# Reading an antibody interface on an archaeal S1 motif protein

The surface covered here is a patch of β-strands and an adjoining acidic loop on an S1 motif domain-containing protein from a Thorarchaeota archaeon. The binder is an antibody Fv with a heavy and a light chain. Every structure and outcome below reflects a prediction model's reading of the interface, and none comes from an experiment.

Target sequence, possibly one domain of the protein: MNKTLSGRIASHTLGRFGGKDIRYGFIGLELPSGEHVRAKVDKYTESETFQIGEQVEVDVETLGDTDIWVARKIRKLH

Starting antibody: VH: QVQLVESGGGVVKPGGSLRVSCVVSGFTFSDYSMHWVRQAPGKGLEWVSSISRSGSTTNYAESVKGRFTISRDNAKNSLYLQMNSLRAEDTAVYYCARKYPRGGFSIALGPWGQGTLVTVSS VL: QAVVTQPPSVSGAPGQRVIISCTGSGSVNLGSNDVHWYQQLPGTAPKLLIYGNEFRPSGVPDRFSGSKSGTSASLAITGLQAEDEADYYCQSTDSDLRAVFGGGTKLTVL

Predicted complex (target, then binder):
């Protein structure tokens, strides 16, 4: 894992594999600074929630030389 | 404060060469892919080129491919566009812009610099 | 090559609502790609106004809103003000990760 982000789920564009629980696509996060960032969601992403408005921590990896983050774990903040 | 400042514009004859630069501050330059966008006088925006965070991946509009080279020096917070074999239709204000948001495949551009004018005329 | 189309001009009176449309053709599918919007005031650099179809960067007033339905995107400006007179560009991304701008729309405030 490269980094942990903390923020609010502000958006997502997610699909399902043939109606399965496996989600893919992207989530958008609003960080405490007000900056919006995006992370890719794939079949290896372990998530407690995708609900817009939820405060979360997201562990991300960088995809190669891109500026794309891949979400590994998404945890609700309590 | 985030700033992007272009420089190096000027007048050049057809067939000539020119290098424009963009110096950035207020953000971690090496975390962002960067873009050049140009605007001919009285015309719309035209995307020109992009470069990945490390500089190892570049992309170009077909109209400039083979003539223009994008590069970056992360130690100097600097983005470059080398323009060779210049033509009249390359006359434009050249803007540098940062990819936004950070992350994801979505490519919006912001913030932008104020631009530098390149004029190609006889 | 992707083509992104906007009306060349729109107009409205102060306080009114205007809508600027954006459609893709050729190799551009706006249903699959995010659409972004820029404001360019006369003599200035473009400013990111809307990204990801509908989201406003910090500092953009909420009277600017974006939406996307099918293969068409729209920028709505409510409570129109004189300083909104500008050129507006939509932009998406082609399959080669190249940015593609629309031709621009000149907004005139009457």
């Amino acid at each position: 894992m490269n980094k942990t982000l903390s923020g609010r789920i502000a958006s997502h564009t997610l699909g399902r594999f043939g109606g399965k629980d496996i989600r893919y696509g992207f989530i958008g996060l609003e960080l405490p600074s007000g900056e919006h960032v995006r992370a890719k969601v794939d079949k290896y992403t372990e998530s407690e929630t995708f609900q817009i408005g939820e405060q979360v921590e997201v562990d991300v990896e960088t995809l190669g030389d891109t500026d794309i983050w891949v979400a590994r774990k998404i945890r609700k903040l309590h | 404060q985030v700033q992007l400042v272009e420089s190096g514009g000027g007048v050049v004859k057809p067939g000539g060469s020119l290098r424009v630069s963009c110096v950035v501050s207020g953000f971690t330059f090496s975390d962002y892919s960067m873009h050049w966008v140009r605007q001919a006088p009285g015309k719309g925006l035209e995307w020109v080129s992009s470069i990945s965070r490390s500089g190892s991946t570049t992309n170009y509009a077909e109209s400039v491919k083979g003539r223009f080279t994008i590069s970056r020096d992360n130690a100097k917070n600097s983005l470059y566009l080398q323009m060779n074999s210049l033509r009249a239709e390359d006359t434009a204000v050249y803007y540098c812009a940062r990819k936004y948001p950070r992350g994801g495949f979505s490519i919006a551009l912001g913030p932008w610099g104020q631009g530098t004018l390149v004029t190609v005329s006889s | 090559q992707a083509v992104v189309t906007q009306p060349p001009s729109v107009s409205g009176a102060p306080g009114q609502r205007v809508i600027i449309s954006c459609t893709g053709s050729g190799s551009v599918n706006l249903g699959s790609n995010d659409v972004h919007w820029y404001q360019q005031l006369p003599g200035t650099a473009p400013k990111l106004l809307i990204y990801g179809n509908e989201f406003r960067p910090s500092g953009v007033p909420d009277r600017f809103s974006g939406s996307k339905s099918g293969t068409s995107a729209s920028l709505a400006i409510t409570g129109l003000q004189a300083e909104d007179e500008a050129d507006y560009y939509c932009q998406s991304t082609d399959s080669d990760l190249r940015a593609v701008f629309g031709g621009g729309t000149k907004l005139t405030v009457l």

Residues are numbered sequentially along each chain, not by an antibody numbering scheme. Each design is made from and compared with the parent, the best design up to that point.

## 1. Light D34Q

What happens when the aspartate at light position 34, in CDR-L1, becomes glutamine?

The substitution is predicted to be deleterious, and the parent stays. Light Asp34 forms a salt bridge with target Arg38, whereas the glutamine design cannot be placed on the target with confidence. Glutamine can make hydrogen bonds but carries no charge, so the loss suggests that charge pairing matters here.

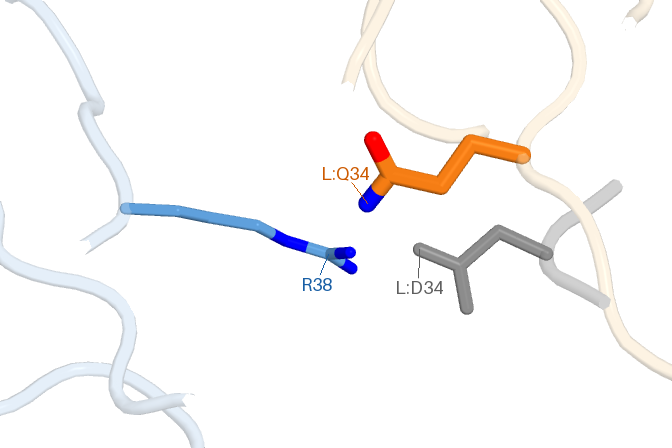
Light D34Q beside target Arg38, with the old side chain gray, the new one orange and the target's residues blue. Only one of the repeated predictions is pictured each time, with dashes for its possible hydrogen bonds; the text counts only contacts that most of the models share.

## 2. Heavy Y100F and light D34V

How does the antibody fare with heavy Y100F in CDR-H3 together with light D34V?

Predicted binding is reduced, and neither is kept. Heavy Tyr100 has no consistent target contact in the parent, while valine at light 34 cannot form the salt bridge to target Arg38. Again no reliable binding arrangement emerges. The missing charge is a plausible cause, as in design 1, but the two substitutions are not separated.

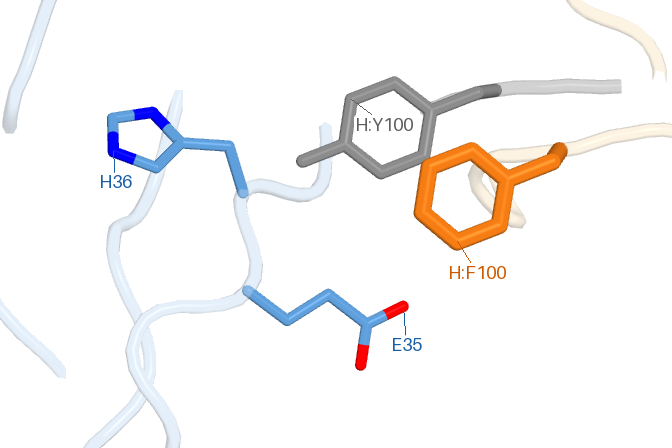
Heavy Y100F with target Glu35 and His36.

## 3. Heavy R53S

What follows from shortening heavy Arg53, in CDR-H2, to serine?

This design is inferior by the score and is set aside. The arginine lies against target Thr62, Thr66 and Asp67 and hydrogen-bonds to the backbone of Thr66. With serine, the antibody's position becomes uncertain. Such a short side chain probably cannot span the same stretch of the target.

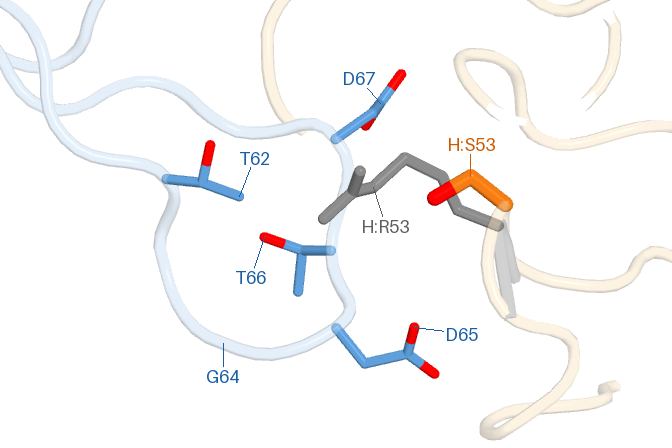
Heavy R53S, laid onto the parent's pose, with target Thr62 and the Gly64 to Asp67 loop.

## 4. Heavy K99I

What is the effect of isoleucine in place of heavy Lys99, in CDR-H3?

The result is a large predicted gain, and this design becomes the parent. The lysine touches target Asp67 and forms a salt bridge with it. Isoleucine keeps the contact but gives up the bridge, and heavy Arg53 also stops touching Asp67.

These contacts alone do not explain the gain. One possibility is that a compact, branched side chain supports the loop better than a flexible lysine, whose charge is costly to bury.

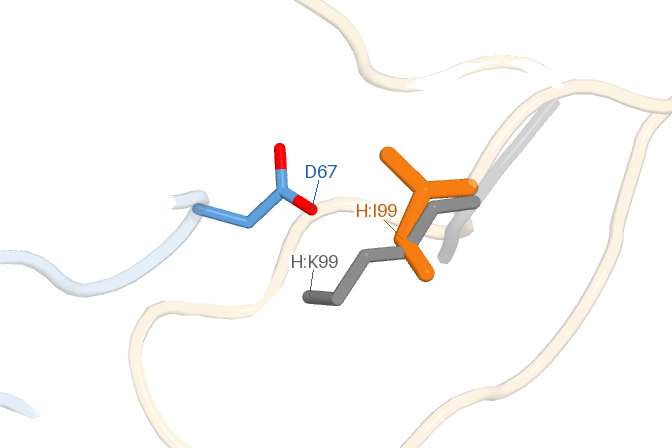
Heavy K99I beside target Asp67, with the old binder laid onto the new pose.

## 5. Heavy S33F

How does phenylalanine compare with serine at heavy position 33, in CDR-H1?

The predicted effect is negative, so serine stays. In the current parent, heavy Ser33 hydrogen-bonds to target Asp67 through both its backbone and its side chain. Phenylalanine rests against target Thr66 and Asp67 without those bonds. A nonpolar ring seems a poor substitute for a hydroxyl next to a carboxylate.

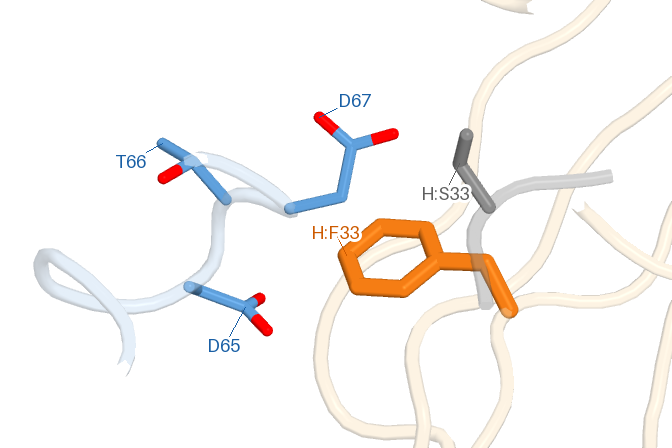
Heavy S33F with target Asp65, Thr66 and Asp67.

## 6. Heavy S33K

And what if the same serine becomes lysine?

Predicted binding is again reduced, and the parent is retained. Lysine touches target Asp67, but it makes no salt bridge and loses the serine's hydrogen bonds. Elsewhere, heavy Pro101 gains contact with target Glu35, while heavy Tyr100 loses a hydrogen bond to that residue. Together with design 5, this suggests that position 33 suits a small hydrogen-bonding side chain.

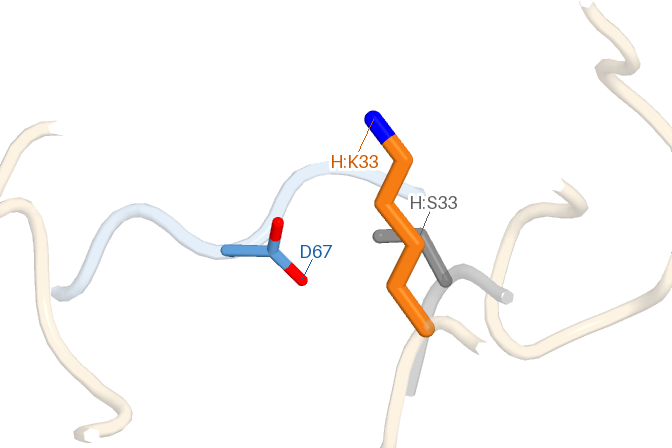
Heavy S33K beside target Asp67.

## 7. Heavy S54K

What does lysine do in place of heavy Ser54, in CDR-H2?

It is predicted to be beneficial, and S54K joins K99I in the parent. The serine's side-chain hydrogen bond to target Asp65 goes, but the backbone bond remains and the lysine lies against the aspartate. Heavy Arg53 and Ser56 also gain backbone hydrogen bonds to Asp65.

The gain may come from CDR-H2 closing more snugly around that residue. Positive charge could also suit the acidic loop, although no salt bridge appears.

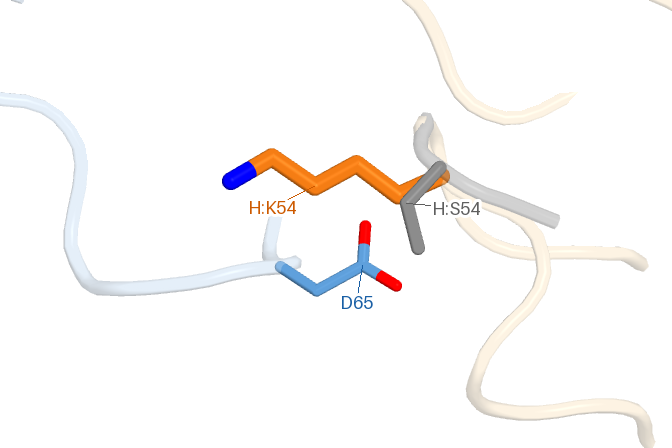
Heavy S54K beside target Asp65.

## 8. Heavy P101V and R102L

What comes of changing two neighbors in CDR-H3, heavy P101V and R102L?

The pair is superior by the score, and both are carried forward. Heavy Pro101 only grazes target Glu35 and His36, whereas valine settles against target Val37. Heavy Arg102 has a salt bridge with target Glu35 and touches Val37 and Trp69. Leucine instead contacts target Met1, Asp67 and Trp69, and its backbone hydrogen-bonds to Trp69.

Elsewhere, heavy Arg53 gains contact and a hydrogen bond with target Thr62, and heavy Ser56 moves against target Asp65. Heavy Ser33 loses its backbone bond to target Asp67, and heavy Phe105 leaves target Val37. Nonpolar side chains plausibly suit the valine, methionine and tryptophan of this patch, but neither substitution can be credited alone.

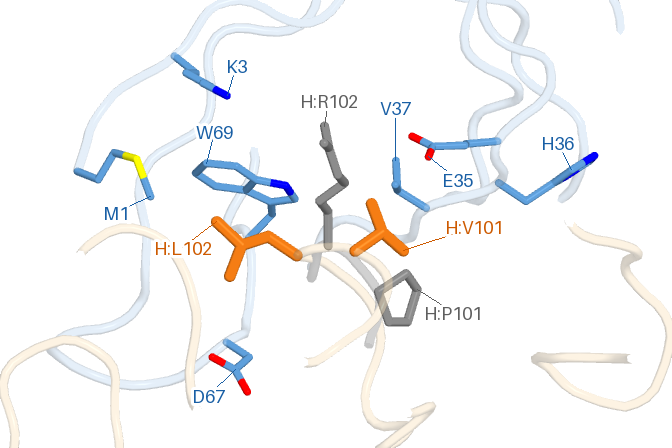
Heavy P101V and R102L with target residues including Met1, Glu35, Val37, Asp67 and Trp69.

## 9. Heavy G104E

How does the design respond to glutamate in place of heavy Gly104, in CDR-H3?

A predicted loss follows, and glycine stays. The glycine just brushes target Asp67, while glutamate reaches target Phe26 and Ile68. Meanwhile, the hydrogen bonds from heavy Arg53 to target Thr62 and from heavy Leu102 to target Trp69 disappear, as does the close fit of heavy Ser56 against target Asp65. The added side chain may shift the binder, and it also puts a charge against nonpolar residues.

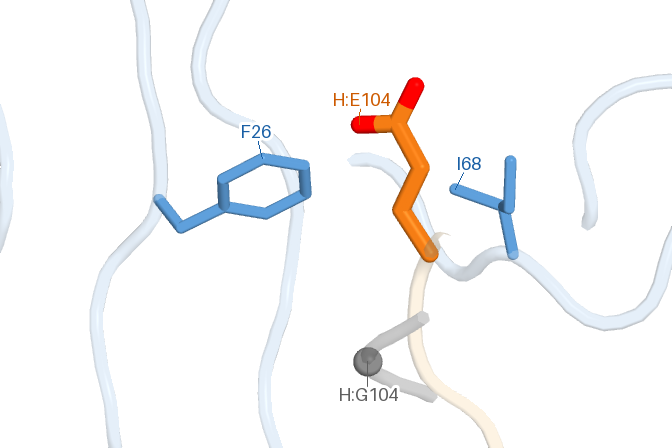
Heavy G104E with target Phe26 and Ile68, the old binder laid onto the new pose.

## 10. Light F55Y

What is the effect of turning light Phe55, in CDR-L2, into tyrosine?

Predicted binding is essentially unchanged, so the parent keeps phenylalanine. Either ring sits against target His36. The extra hydroxyl finds no new partner on the target, which fits the neutral result.

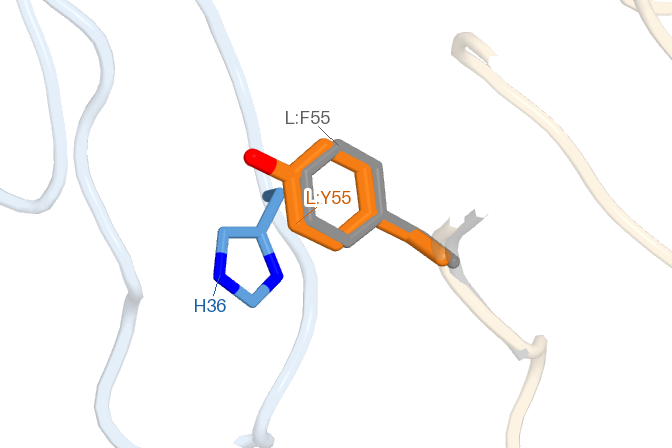
Light F55Y beside target His36.

## 11. Heavy Y100G and light Y51G

What happens when two tyrosines become glycine, heavy Y100G in CDR-H3 and light Y51G in the framework?

The predicted effect is strongly negative, and the design is dropped. Heavy Tyr100 makes only glancing contact with target Glu35, but light Tyr51 leans on target His36 and hydrogen-bonds to its backbone. Neither glycine keeps a stable contact.

Heavy Leu102 also loses its contact with target Asp67 and its backbone bond to Trp69, and heavy Ser56 fits less closely against target Asp65. A new backbone bond between heavy Gly104 and target Asp67 does not compensate. Losing light Tyr51 looks the more direct injury, though glycine at heavy 100 could also loosen CDR-H3.

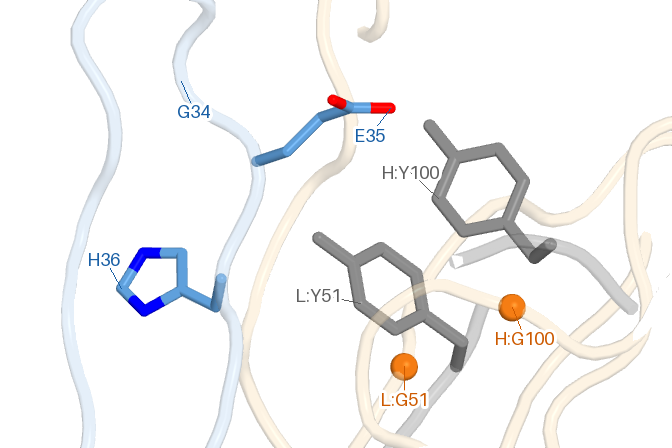
Light Y51G and heavy Y100G with target Gly34, Glu35 and His36.

## 12. Heavy G103S and F105D

How do heavy G103S and F105D, both in CDR-H3, perform together?

They are predicted to be deleterious, and neither is adopted. Heavy Gly103 makes a backbone-to-backbone hydrogen bond with target Asp67, which serine does not keep. Heavy Phe105 skims target Arg38, and aspartate only skims Arg38 and Ile68, without forming a salt bridge.

Heavy Val101 also parts from target Val37 and heavy Leu102 from target Asp67, while heavy Arg53 loses its bond to target Thr62. Glycine may allow a backbone shape that serine disfavors, but the two effects cannot be told apart.

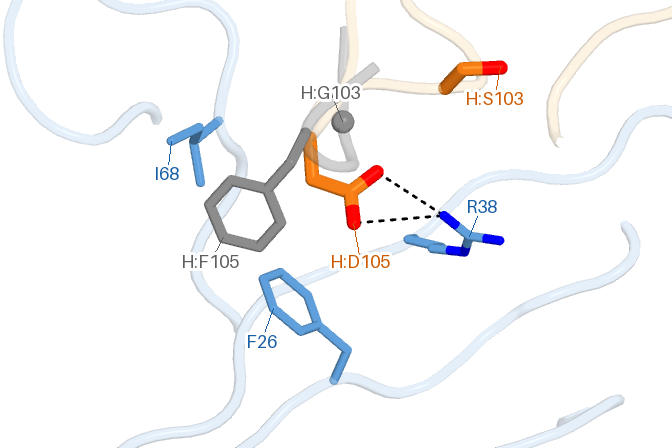
Heavy G103S and F105D with target Phe26, Arg38 and Ile68, the old binder laid onto the new pose.

## 13. Heavy F105Y

What about tyrosine at heavy position 105, on its own?

This substitution is predicted to be neutral and is not carried forward. Where phenylalanine scarcely reaches target Arg38, tyrosine lies along target His36, Val37 and Arg38. The contacts do not explain why this broader footprint brings no clear benefit.

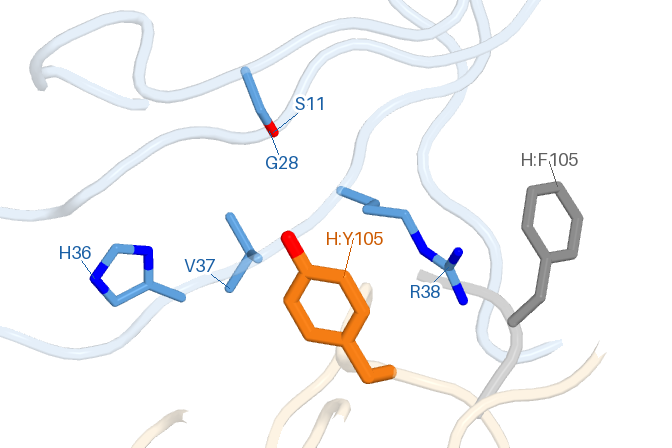
Heavy F105Y with target residues including His36, Val37 and Arg38, the old binder laid onto the new pose.

## 14. Heavy G104Y

How does tyrosine fare in place of heavy Gly104?

It is inferior by the score, so glycine remains. Like glutamate in design 9, tyrosine trades a faint contact with target Asp67 for contact with target Phe26 and Ile68. Once more, heavy Arg53 loses its bond to target Thr62 and heavy Ser56 its close fit against Asp65. This time heavy Val101 leaves target Val37 too.

Since a charged and an aromatic side chain both lose, added bulk or lost backbone freedom is a likelier cause than charge alone.

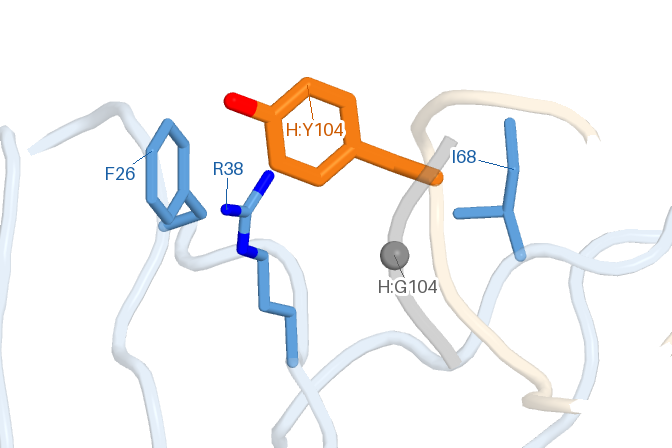
Heavy G104Y with target Phe26, Arg38 and Ile68.

## 15. Light D34K and F55S

What results from combining light D34K in CDR-L1 with light F55S in CDR-L2?

The outcome is a large predicted loss, and the parent stands. Light Asp34 pairs with target Arg38 and light Phe55 covers target His36, but the variant has no dependable placement. Lysine would presumably face a like charge, and serine has no ring to offer the histidine. Either could contribute, and the first fits the losses in designs 1 and 2.

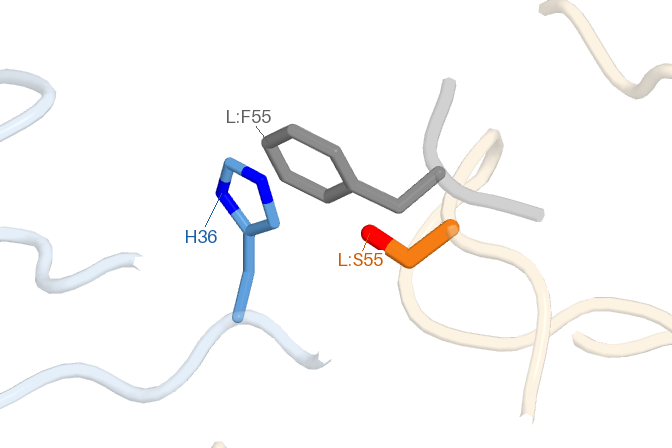
Light F55S beside target His36.

## What the predictions favor on this target

The best design overall is design 8, which carries heavy S54K, K99I, P101V and R102L with the light chain unchanged. Its predicted binding is greatly improved over the start, and its interface is modelled with confidence.

Final antibody: VH: QVQLVESGGGVVKPGGSLRVSCVVSGFTFSDYSMHWVRQAPGKGLEWVSSISRKGSTTNYAESVKGRFTISRDNAKNSLYLQMNSLRAEDTAVYYCARIYVLGGFSIALGPWGQGTLVTVSS VL: QAVVTQPPSVSGAPGQRVIISCTGSGSVNLGSNDVHWYQQLPGTAPKLLIYGNEFRPSGVPDRFSGSKSGTSASLAITGLQAEDEADYYCQSTDSDLRAVFGGGTKLTVL

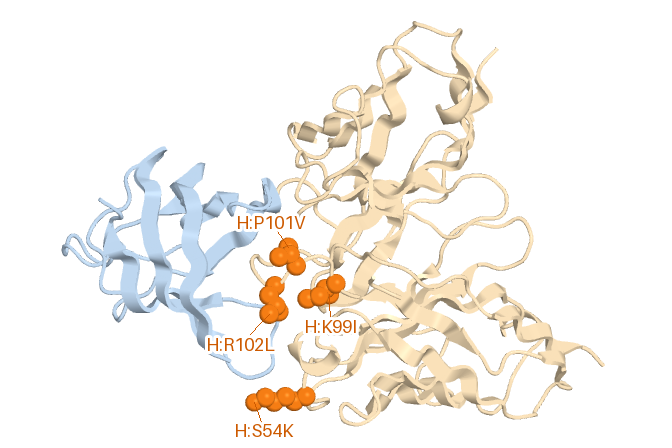
The final complex, with the target pale blue, the binder pale orange and the side chains that differ from the start as orange spheres.

At the target's acidic loop, the predictions favor well-placed hydrogen bonds. Heavy Ser52, Arg53, Lys54 and Ser56 surround target Asp65, and the long Arg53 side chain also bonds to target Thr62 and the loop backbone. Target Asp67 is held by the small hydroxyl of heavy Ser33 and the backbone of heavy Gly103, with isoleucine preferred to lysine alongside at heavy 99.

Target Met1, Val37 and Trp69 appear to suit aliphatic side chains, supplied jointly by heavy Val101 and Leu102. On the light chain, the predictions favor an acid at position 34 for target Arg38, and aromatic rings at 51 and 55 for target His36. Phenylalanine and tyrosine serve about equally at light 55 and heavy 105.

They disfavor large side chains at heavy 33 and 104, shortening heavy Arg53 to serine, and removing the charge of light Asp34. The paired changes that strip away the two tyrosines, or replace heavy Gly103 and Phe105, are also best avoided.